The target is a signal transduction protein with CBS domains, from Pseudomonadota: MSKPAVSELILHRSPIVMRDTATVLEACKIMQKHRIGAIIVVDEEKRPVGIFTGRDAVNRVLAKGLDGRRTLLSAVMTAKPDCVSPDWVTLDALRQMSDCGYRHLPVVKDGKIVGLVSRGDFRLMDQVRLDEETGYWERI

The starting design is a 66-residue minibinder: GISLREFVKRLIAFADYLVEKKGISPEEAFEILEEIMKKRGLSEEIYFRLRAYFYVYLYTKYEELQ

Modelled complex:
């Protein structure tokens, strides 16, 4: 019996990507609309160059007094984030997030973004509760 | 039929029963739970999420106690 792989967690889900020239306000509106905690930031060639999270919006934008309407993602994102491949065992991805303090890890295959895993993917009771409260399975 | 939440609660209890009362290894318990989940007729997305959850559950709860 094969071990659960990251590819299984990202099945039928595409991460939302935004250009590094997008503003923080645009990213926050997308995160709010889709109820997601992170945006993968890409360059003009759609290569992953960073990650921007709700935590970054609090710590690097709001707490610093920056104007989200004028602040670009490139200025406040985490550049060159650690990534995993679809072939990683799910438990190993969780351990990476725990050991390094990450809440999100981009999933990359052959230089292309194919997904995003989060610590929330491993908190099943939260996902089950949300499903019952909203009537939907909204996201990992 | 029972809700997904109730199904998951029963699987958690059954996983604990298999390991604690029957002495089944976490690996074997996981295989048993997989067969139960396959028979439930879950969507592929929900099945893979539960599979990942129970793998982590069994290996973190019981492998650290060996």
């Amino acid at each position: 019996m094969s071990k659960p792989a990251v590819s299984e967690l990202i099945l039928h889900r595409s991460p939302i990507v935004m250009r590094d020239t997008a503003t923080v306000l645009e990213a926050c509106k997308i995160m709010q609309k889709h109820r997601i905690g992170a945006i993968i930031v890409v360059d003009e060639e759609k290569r992953p160059v960073g990650i921007f999270t709700g935590r970054d919006a609090v710590n690097r934008v709001l707490a610093k007094g920056l104007d989200g309407r004028r602040t670009l993602l490139s200025a406040v994102m985490t550049a060159k984030p650690d990534c995993v491949s679809p072939d990683w065992v799910t438990l190993d991805a969780l351990r990476q997030m725990s050991d390094c303090g990450y809440r999100h890890l981009p999933v990359v295959k052959d230089g292309k973004i194919v997904g995003l895993v989060s610590r929330g993917d491993f908190r099943l009771m939260d996902q089950v509760r949300l499903d019952e409260e909203t009537g939907y399975w909204e996201r990992i | 039929g029972i809700s997904l939440r109730e199904f998951v609660k029963r699987l958690i209890a059954f996983a604990d029963y298999l390991v604690e009362k029957k002495g089944i290894s976490p690996e074997e318990a996981f295989e048993i739970l997989e067969e139960i989940m396959k028979k439930r007729g879950l969507s592929e997305e929900i099945y893979f999420r539960l599979r990942a959850y129970f793998y982590v559950y069994l290996y973190t709860k019981y492998e650290e106690l060996q």

The site combines the target's N-terminal stretch, from Met1 to Arg13, with a mostly nonpolar helical patch around Leu91 and a mixed nonpolar and charged surface from Gly120 to Glu132. The binder meets it with three helices. All structures and changes in binding described here are computed, not measured. Each round makes substitutions in the template, meaning the best binder so far.

Round 1 puts lysine in place of Phe48, which touches target Glu8 and Leu11, and proline in place of Val56, which touches target Leu91, Leu94 and Phe122. Both sit in helix 3. Is predicted binding preserved?

Result: No, it is reduced. Lys48 loses target Leu11, while Pro56 trades target Leu94 for Thr90. Lost nonpolar contact and proline's strain on a helix could each contribute.

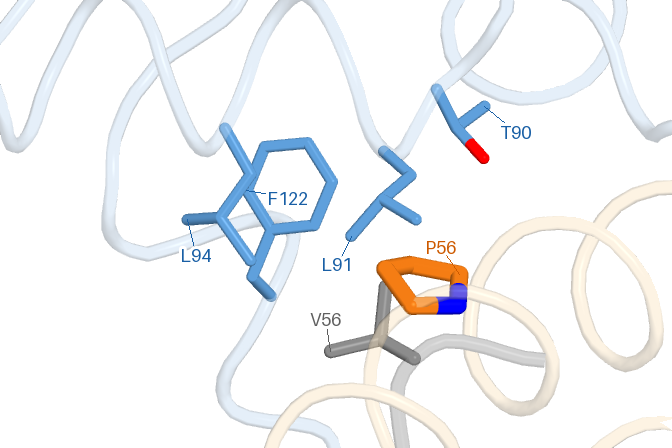
Proline in place of Val56 near target Thr90, Leu91, Leu94 and Phe122, with the old side chain gray, the new orange and target residues blue. Dashes in these pictures mark polar contacts in a single prediction; the description keeps to bonds found in a majority of the models.

Round 2 tries histidine alone in place of Phe48, against target Glu8 and Leu11. The claim is that predicted binding improves. Agree or disagree?

Result: Disagree; it is predicted to worsen. His48 keeps both neighbors and hydrogen-bonds to target Glu8, but binder Arg51, Ala52 and Val56 each lose a contact. The larger, less polar ring seems to seat helix 3 better.

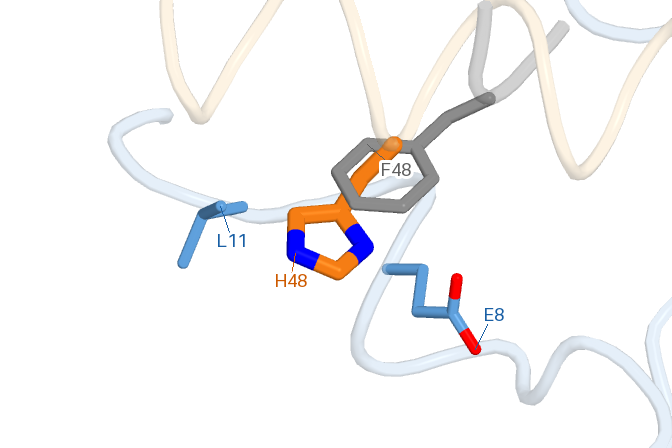
Histidine in place of Phe48, beside target Glu8 and Leu11.

For round 3, say we put glycine in place of Arg49 and valine in place of Arg51, in helix 3. Arg49 lies near target Arg13 and Gln127. Arg51 forms a salt bridge with target Glu8, rests on Pro4 and hydrogen-bonds to the backbone of Ser2 and Lys3. Gain, loss or no real change?

Result: A large predicted loss, with no reliable placement of the binder. Removing Arg51's network is a plausible cause, though glycine may also loosen the helix.

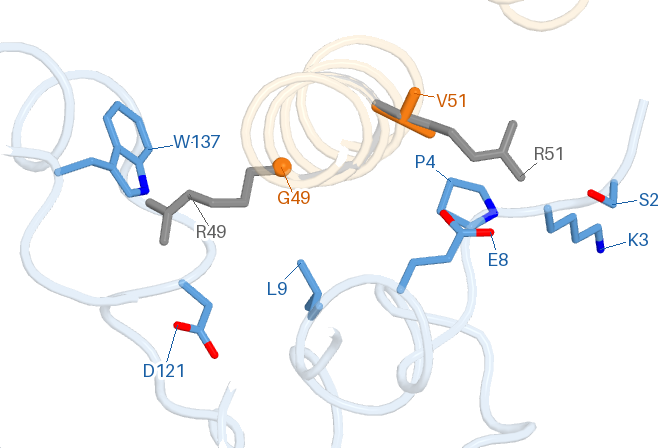
Valine in place of Arg51 and glycine in place of Arg49, overlaid on the template's pose near target Pro4, Glu8 and Asp121.

Round 4 puts tyrosine in place of Val8, which meets target Leu124 from helix 1, and isoleucine in place of Arg51, the partner of target Glu8. Is this predicted to improve on the template?

Result: No, it is a long step backward, and the bound arrangement is uncertain. Isoleucine cannot supply arginine's polar bonds, and tyrosine's bulk may add to the trouble.

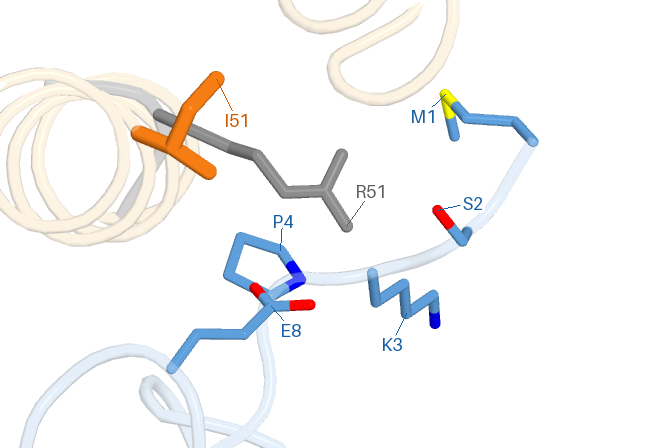
Isoleucine in place of Arg51, with target Ser2, Lys3, Pro4 and Glu8.

Round 5 puts threonine in place of Val56, which lies against target Leu91, Leu94 and Phe122. How does this rate for predicted binding?

Result: Beneficial, most likely, and Thr56 joins the template. It keeps only target Leu91, while binder Tyr55 gains target Val89 and binder Leu4 loses target Trp137. Threonine is a more polar residue of valine's shape, but the contacts do not explain the gain.

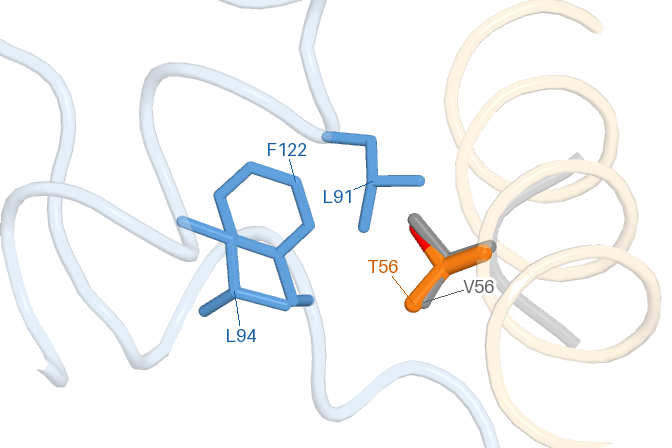
Threonine in place of Val56, with target Leu91, Leu94 and Phe122.

Round 6 puts lysine in place of Arg5, which touches target Val128 and Glu132 from helix 1, and glutamate in place of Arg49, near the target's likewise positive Arg13. Is this a stronger predicted binder?

Result: No, it is predicted to be weaker. Glu49 forms a salt bridge with target Arg123, but Lys5 has no stable contact. The new charge pair apparently fails to repay what the two substitutions cost.

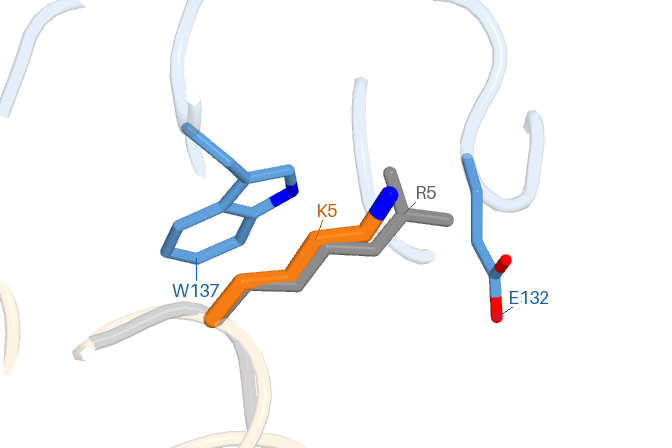
Lysine in place of Arg5, near target Glu132 and Trp137, with the old binder overlaid.

Round 7 puts methionine in place of Leu50, which touches target Leu124 from helix 3, and aspartate in place of Glu64, a loop residue with no lasting target contact. Is predicted binding preserved?

Result: Preserved and improved, so both are carried forward. Neither new side chain holds a steady contact in this model, leaving the gain unexplained.

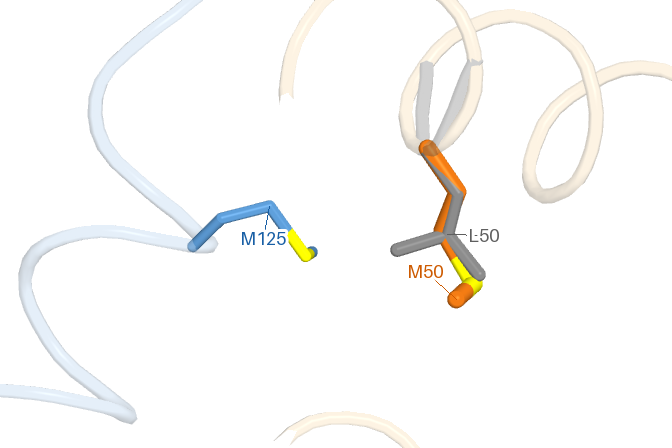
Methionine in place of Leu50, near target Met125, with the old binder overlaid.

Round 8 puts phenylalanine in place of Val8, now against target Met125, and histidine in place of Phe48, against target Glu8 and Leu11. The claim is that this is a better predicted binder. Agree or disagree?

Result: Disagree; it is modelled as worse. Phe8 adds target Leu124, while His48 hydrogen-bonds to target Glu8 but loses Leu11. Histidine was unfavorable alone, so Phe8 need not be at fault.

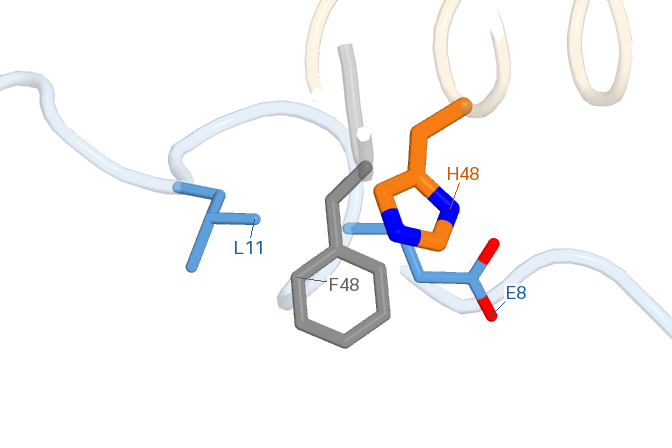
Histidine in place of Phe48, with target Glu8 and Leu11.

For round 9, say we put aspartate in place of Tyr55, which spans target Lys3, Pro4, Val89 and Leu91 from helix 3. Gain, loss or no real change?

Result: A large predicted loss, and no dependable pose emerges. A short, charged side chain probably cannot cover this largely nonpolar patch, even with target Lys3 nearby.

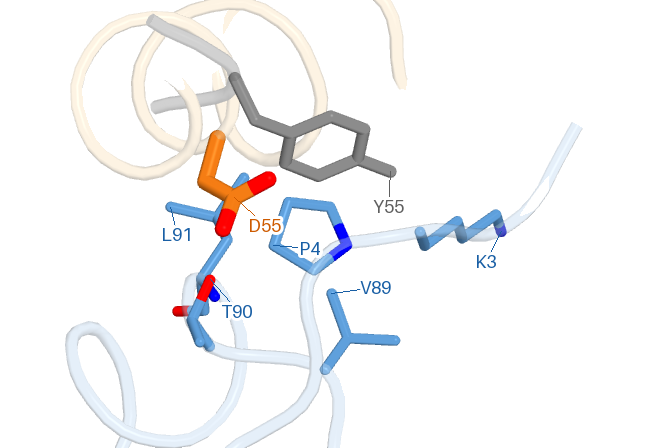
Aspartate in place of Tyr55, overlaid on the template's pose near target Lys3, Pro4, Val89 and Leu91.

Round 10 puts alanine in place of Glu31, which meets target Met1 from helix 2, and aspartate in place of Glu44, which touches target Leu11 and hydrogen-bonds to His12 from helix 3. Is an improvement predicted?

Result: No, it is roughly equal, and the template stays. Both shorter side chains only graze their former partners, suggesting that these contacts contribute little.

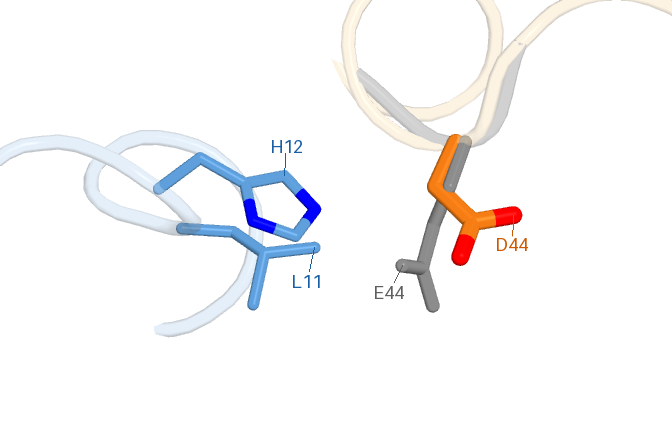
Aspartate in place of Glu44, near target Leu11 and His12, with the old binder overlaid.

Round 11 puts leucine in place of Glu44, beside target Leu11 and His12, and tyrosine in place of Phe48, beside target Glu8 and Leu11. How does this pair rate for predicted binding?

Result: Neutral, most likely, and neither is kept. Leu44 retains target Leu11 without the bond to His12. Tyr48 preserves phenylalanine's contacts, consistent with a preference for a six-membered aromatic ring.

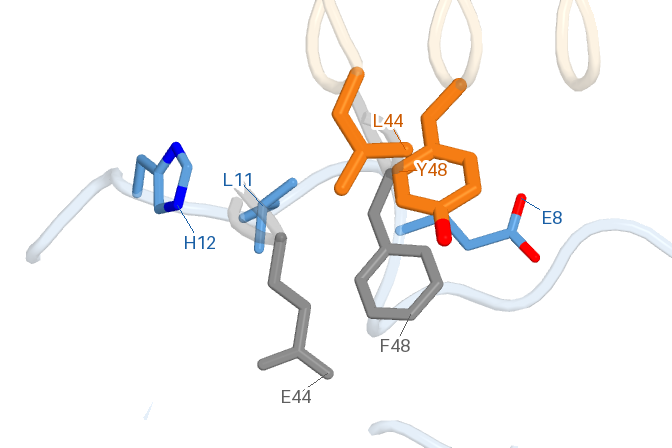
Tyrosine in place of Phe48 and leucine in place of Glu44, with target Glu8, Leu11 and His12.

Round 12 puts tryptophan in place of both Arg5, currently against target Val128, and Tyr57, a helix 3 residue with no regular target partner. Is this a stronger predicted binder?

Result: No, it is predicted to be weaker. Trp5 reaches target Val128, Arg129 and Glu132, while Trp57 finds no steady partner. The contacts do not explain the decline, though either bulky ring might disturb the binder's own packing.

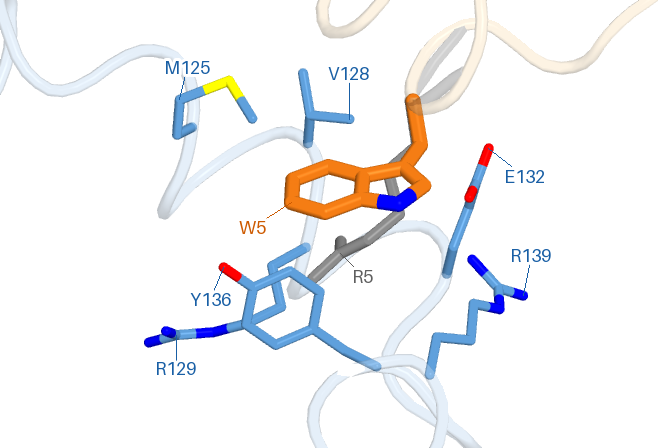
Tryptophan in place of Arg5, near target Val128, Arg129 and Glu132, with the old binder overlaid.

Round 13 puts glutamate in place of Lys9, a helix 1 residue without a stable target contact, and lysine in place of Phe48, against target Glu8 and Leu11. Is predicted binding preserved?

Result: No, it is greatly reduced. Glu9 brushes target Met125, and Lys48 still reaches both neighbors. A flexible, charged chain is probably a poor stand-in for the ring, although the charge reversal at binder position 9 may also matter.

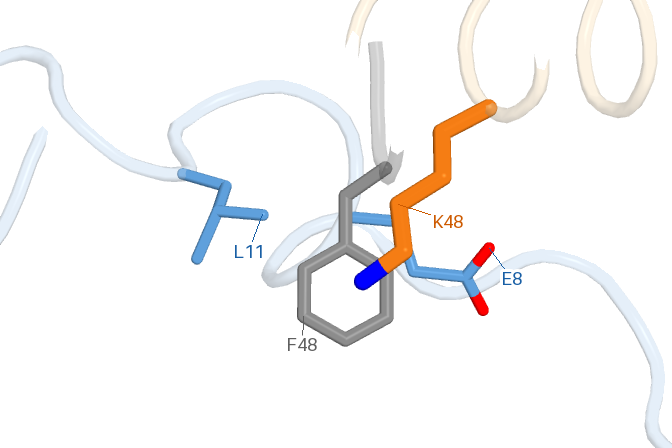
Lysine in place of Phe48, with target Glu8 and Leu11.

Round 14 puts isoleucine in place of Tyr55, which covers target Lys3, Pro4, Val89 and Leu91. The claim is that predicted binding improves. Agree or disagree?

Result: Disagree; it is predicted to be far worse. Ile55 keeps only target Pro4 and Leu91. The binder shifts, and its Arg49 loses a salt bridge to target Asp121 and its Arg51 a hydrogen bond to target Lys3. Nonpolar character alone seems insufficient without tyrosine's reach and flat ring.

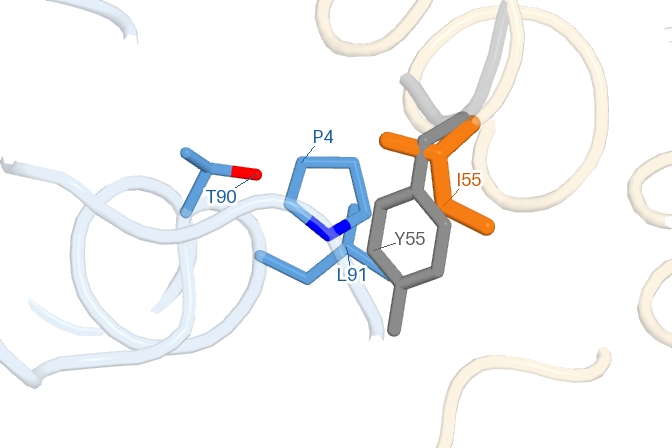
Isoleucine in place of Tyr55, near target Pro4, Thr90 and Leu91, with the old binder overlaid.

For round 15, say we put aspartate in place of Ile12, in helix 1 with no firm target contact, and isoleucine in place of Arg51, which engages target Lys3, Pro4 and Glu8. Gain, loss or no real change?

Result: A large predicted loss, with no trustworthy bound structure. This fits the earlier removals of Arg51, though aspartate could also destabilize the binder's fold.

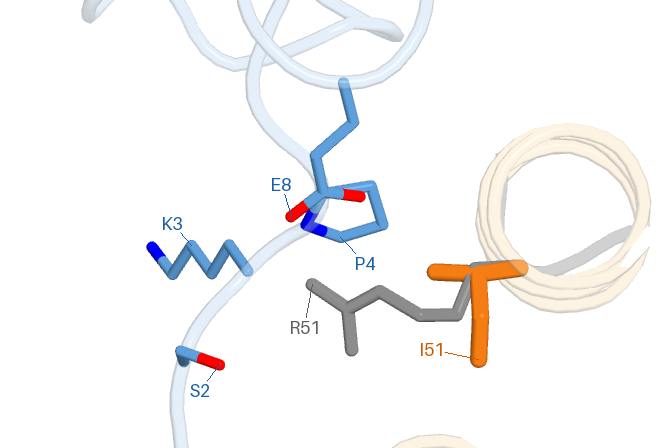
Isoleucine in place of Arg51, overlaid on the template's pose near target Ser2, Lys3, Pro4 and Glu8.

Round 16 puts leucine in place of Val8, beside target Met125, and methionine in place of Ala52, which faces target Thr90 from helix 3. Is this predicted to improve on the template?

Result: No, it is a step backward. Leu8 adds target Leu124 and Val128, and Met52 adds target Leu9 and Phe122, but binder Thr56 loses target Leu91. The extra bulk may prop part of the interface open.

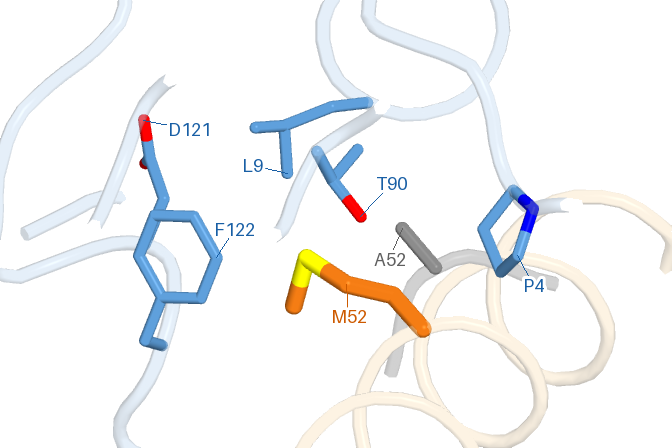
Methionine in place of Ala52, with target Leu9, Thr90 and Phe122.

Round 17 puts aspartate in place of Glu34, which touches target Met1 from helix 2, and methionine in place of Tyr59, which skims target Leu91 and Arg95 from helix 3. How does this pair rate for predicted binding?

Result: Beneficial, most likely, and both enter the template. Asp34 keeps target Met1, Met59 settles against target Leu91, and binder Arg5 and Ala52 gain target Met125 and Phe122, respectively. Flexible, nonpolar methionine may fit the leucine better, but neither substitution is tested alone.

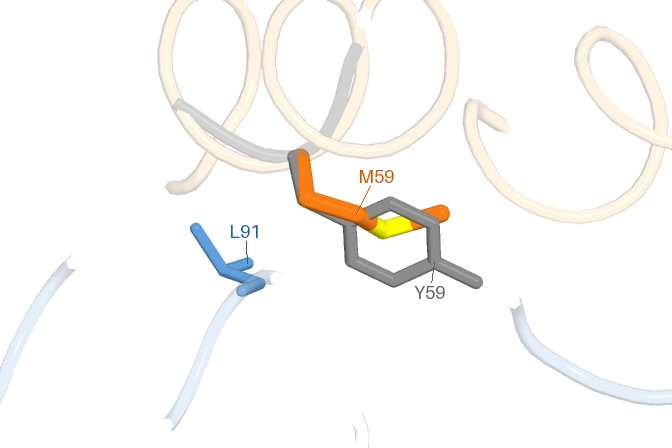
Methionine in place of Tyr59, near target Leu91, with the old binder overlaid.

Round 18 puts valine in place of Arg5, which now touches target Met125 and Val128 and forms a salt bridge with Glu132, and methionine in place of Lys38, which grazes target Met1 from helix 2. Is this a stronger predicted binder?

Result: No, it is about equivalent, and the template stands. Met38 has no steady contact. Val5 loses the salt bridge but keeps target Val128 and a backbone hydrogen bond to Glu132. Relief of repulsion from target Arg129 may offset the loss.

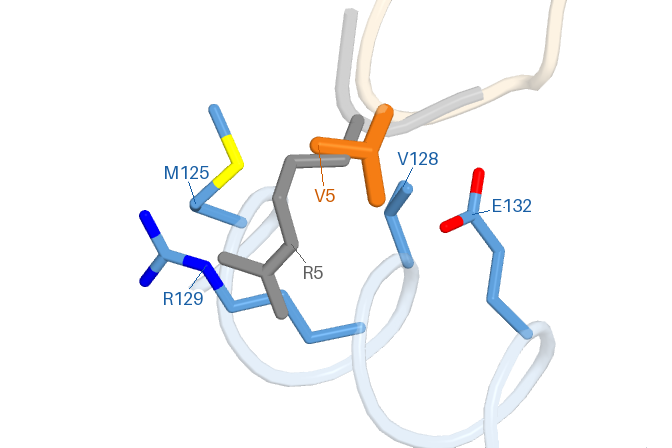
Valine in place of Arg5, with target Met125, Val128, Arg129 and Glu132.

Round 19 puts lysine in place of Ala52, nestled among target Leu9, Thr90 and Phe122, and tyrosine in place of Phe54, which just reaches target Leu124 from helix 3. Is predicted binding preserved?

Result: No, it is sharply reduced. Lys52 hydrogen-bonds to the backbone of target Asp121 but loses Thr90, Tyr54 has no stable partner, and binder Arg5, Val8 and Glu44 each lose a contact. As with methionine, a long side chain may crowd position 52, here also bringing charge into nonpolar surroundings.

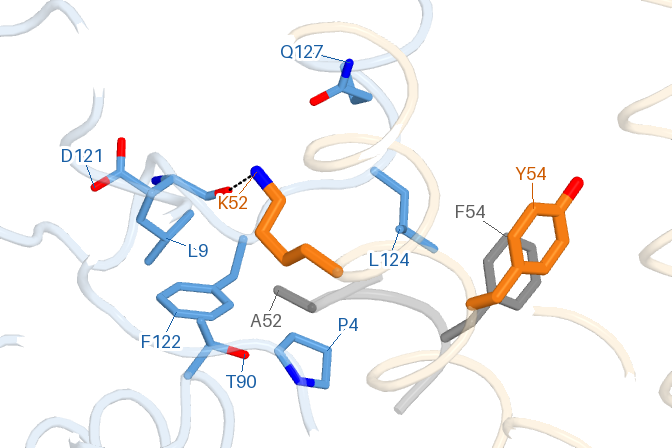
Lysine in place of Ala52 and tyrosine in place of Phe54, with target Leu9, Thr90, Asp121, Phe122 and Leu124.

The best design overall comes from round 17: GISLREFVKRLIAFADYLVEKKGISPEEAFEILDEIMKKRGLSEEIYFRMRAYFYTYLMTKYEDLQ

It carries Asp34, Met50, Thr56, Met59 and Asp64. Its predicted binding is far better than that of the starting design, and its interface is modelled with confidence.

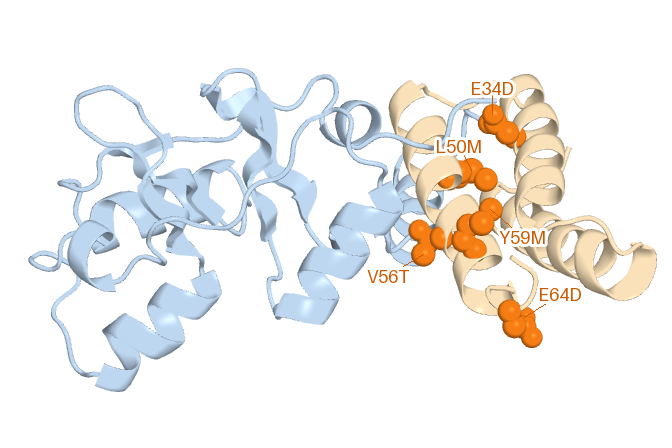
The final complex, with the target pale blue, the binder pale orange and side chains that differ from the start as orange spheres.

The predictions favor an interface carried by binder helix 3. Position 55 has the clearest need, a broad ring such as tyrosine across target Lys3, Pro4, Val89 and Leu91. Position 48 favors phenylalanine, or apparently tyrosine, against target Glu8 and Leu11. Arginine at 51 links target Glu8 with the N-terminal backbone, and small alanine at 52 fits among target Leu9, Thr90 and Phe122, though both of these preferences rest on paired substitutions. Beside target Leu91, threonine is favored over valine at 56. Methionines at 59 and 50 each belong to a favorable pair, and the latter touches target Leu124 in the final model. Binder positions 5, 31, 38 and 44 appear to tolerate some change.

The predictions argue against removing Arg51 or Tyr55, putting histidine or lysine at 48 and, less certainly, adding bulk at 8 or 52 or proline at 56. Here an added hydrogen bond, salt bridge or nonpolar contact often accompanies weaker predicted binding, so keeping helix 3 closely seated appears to matter more.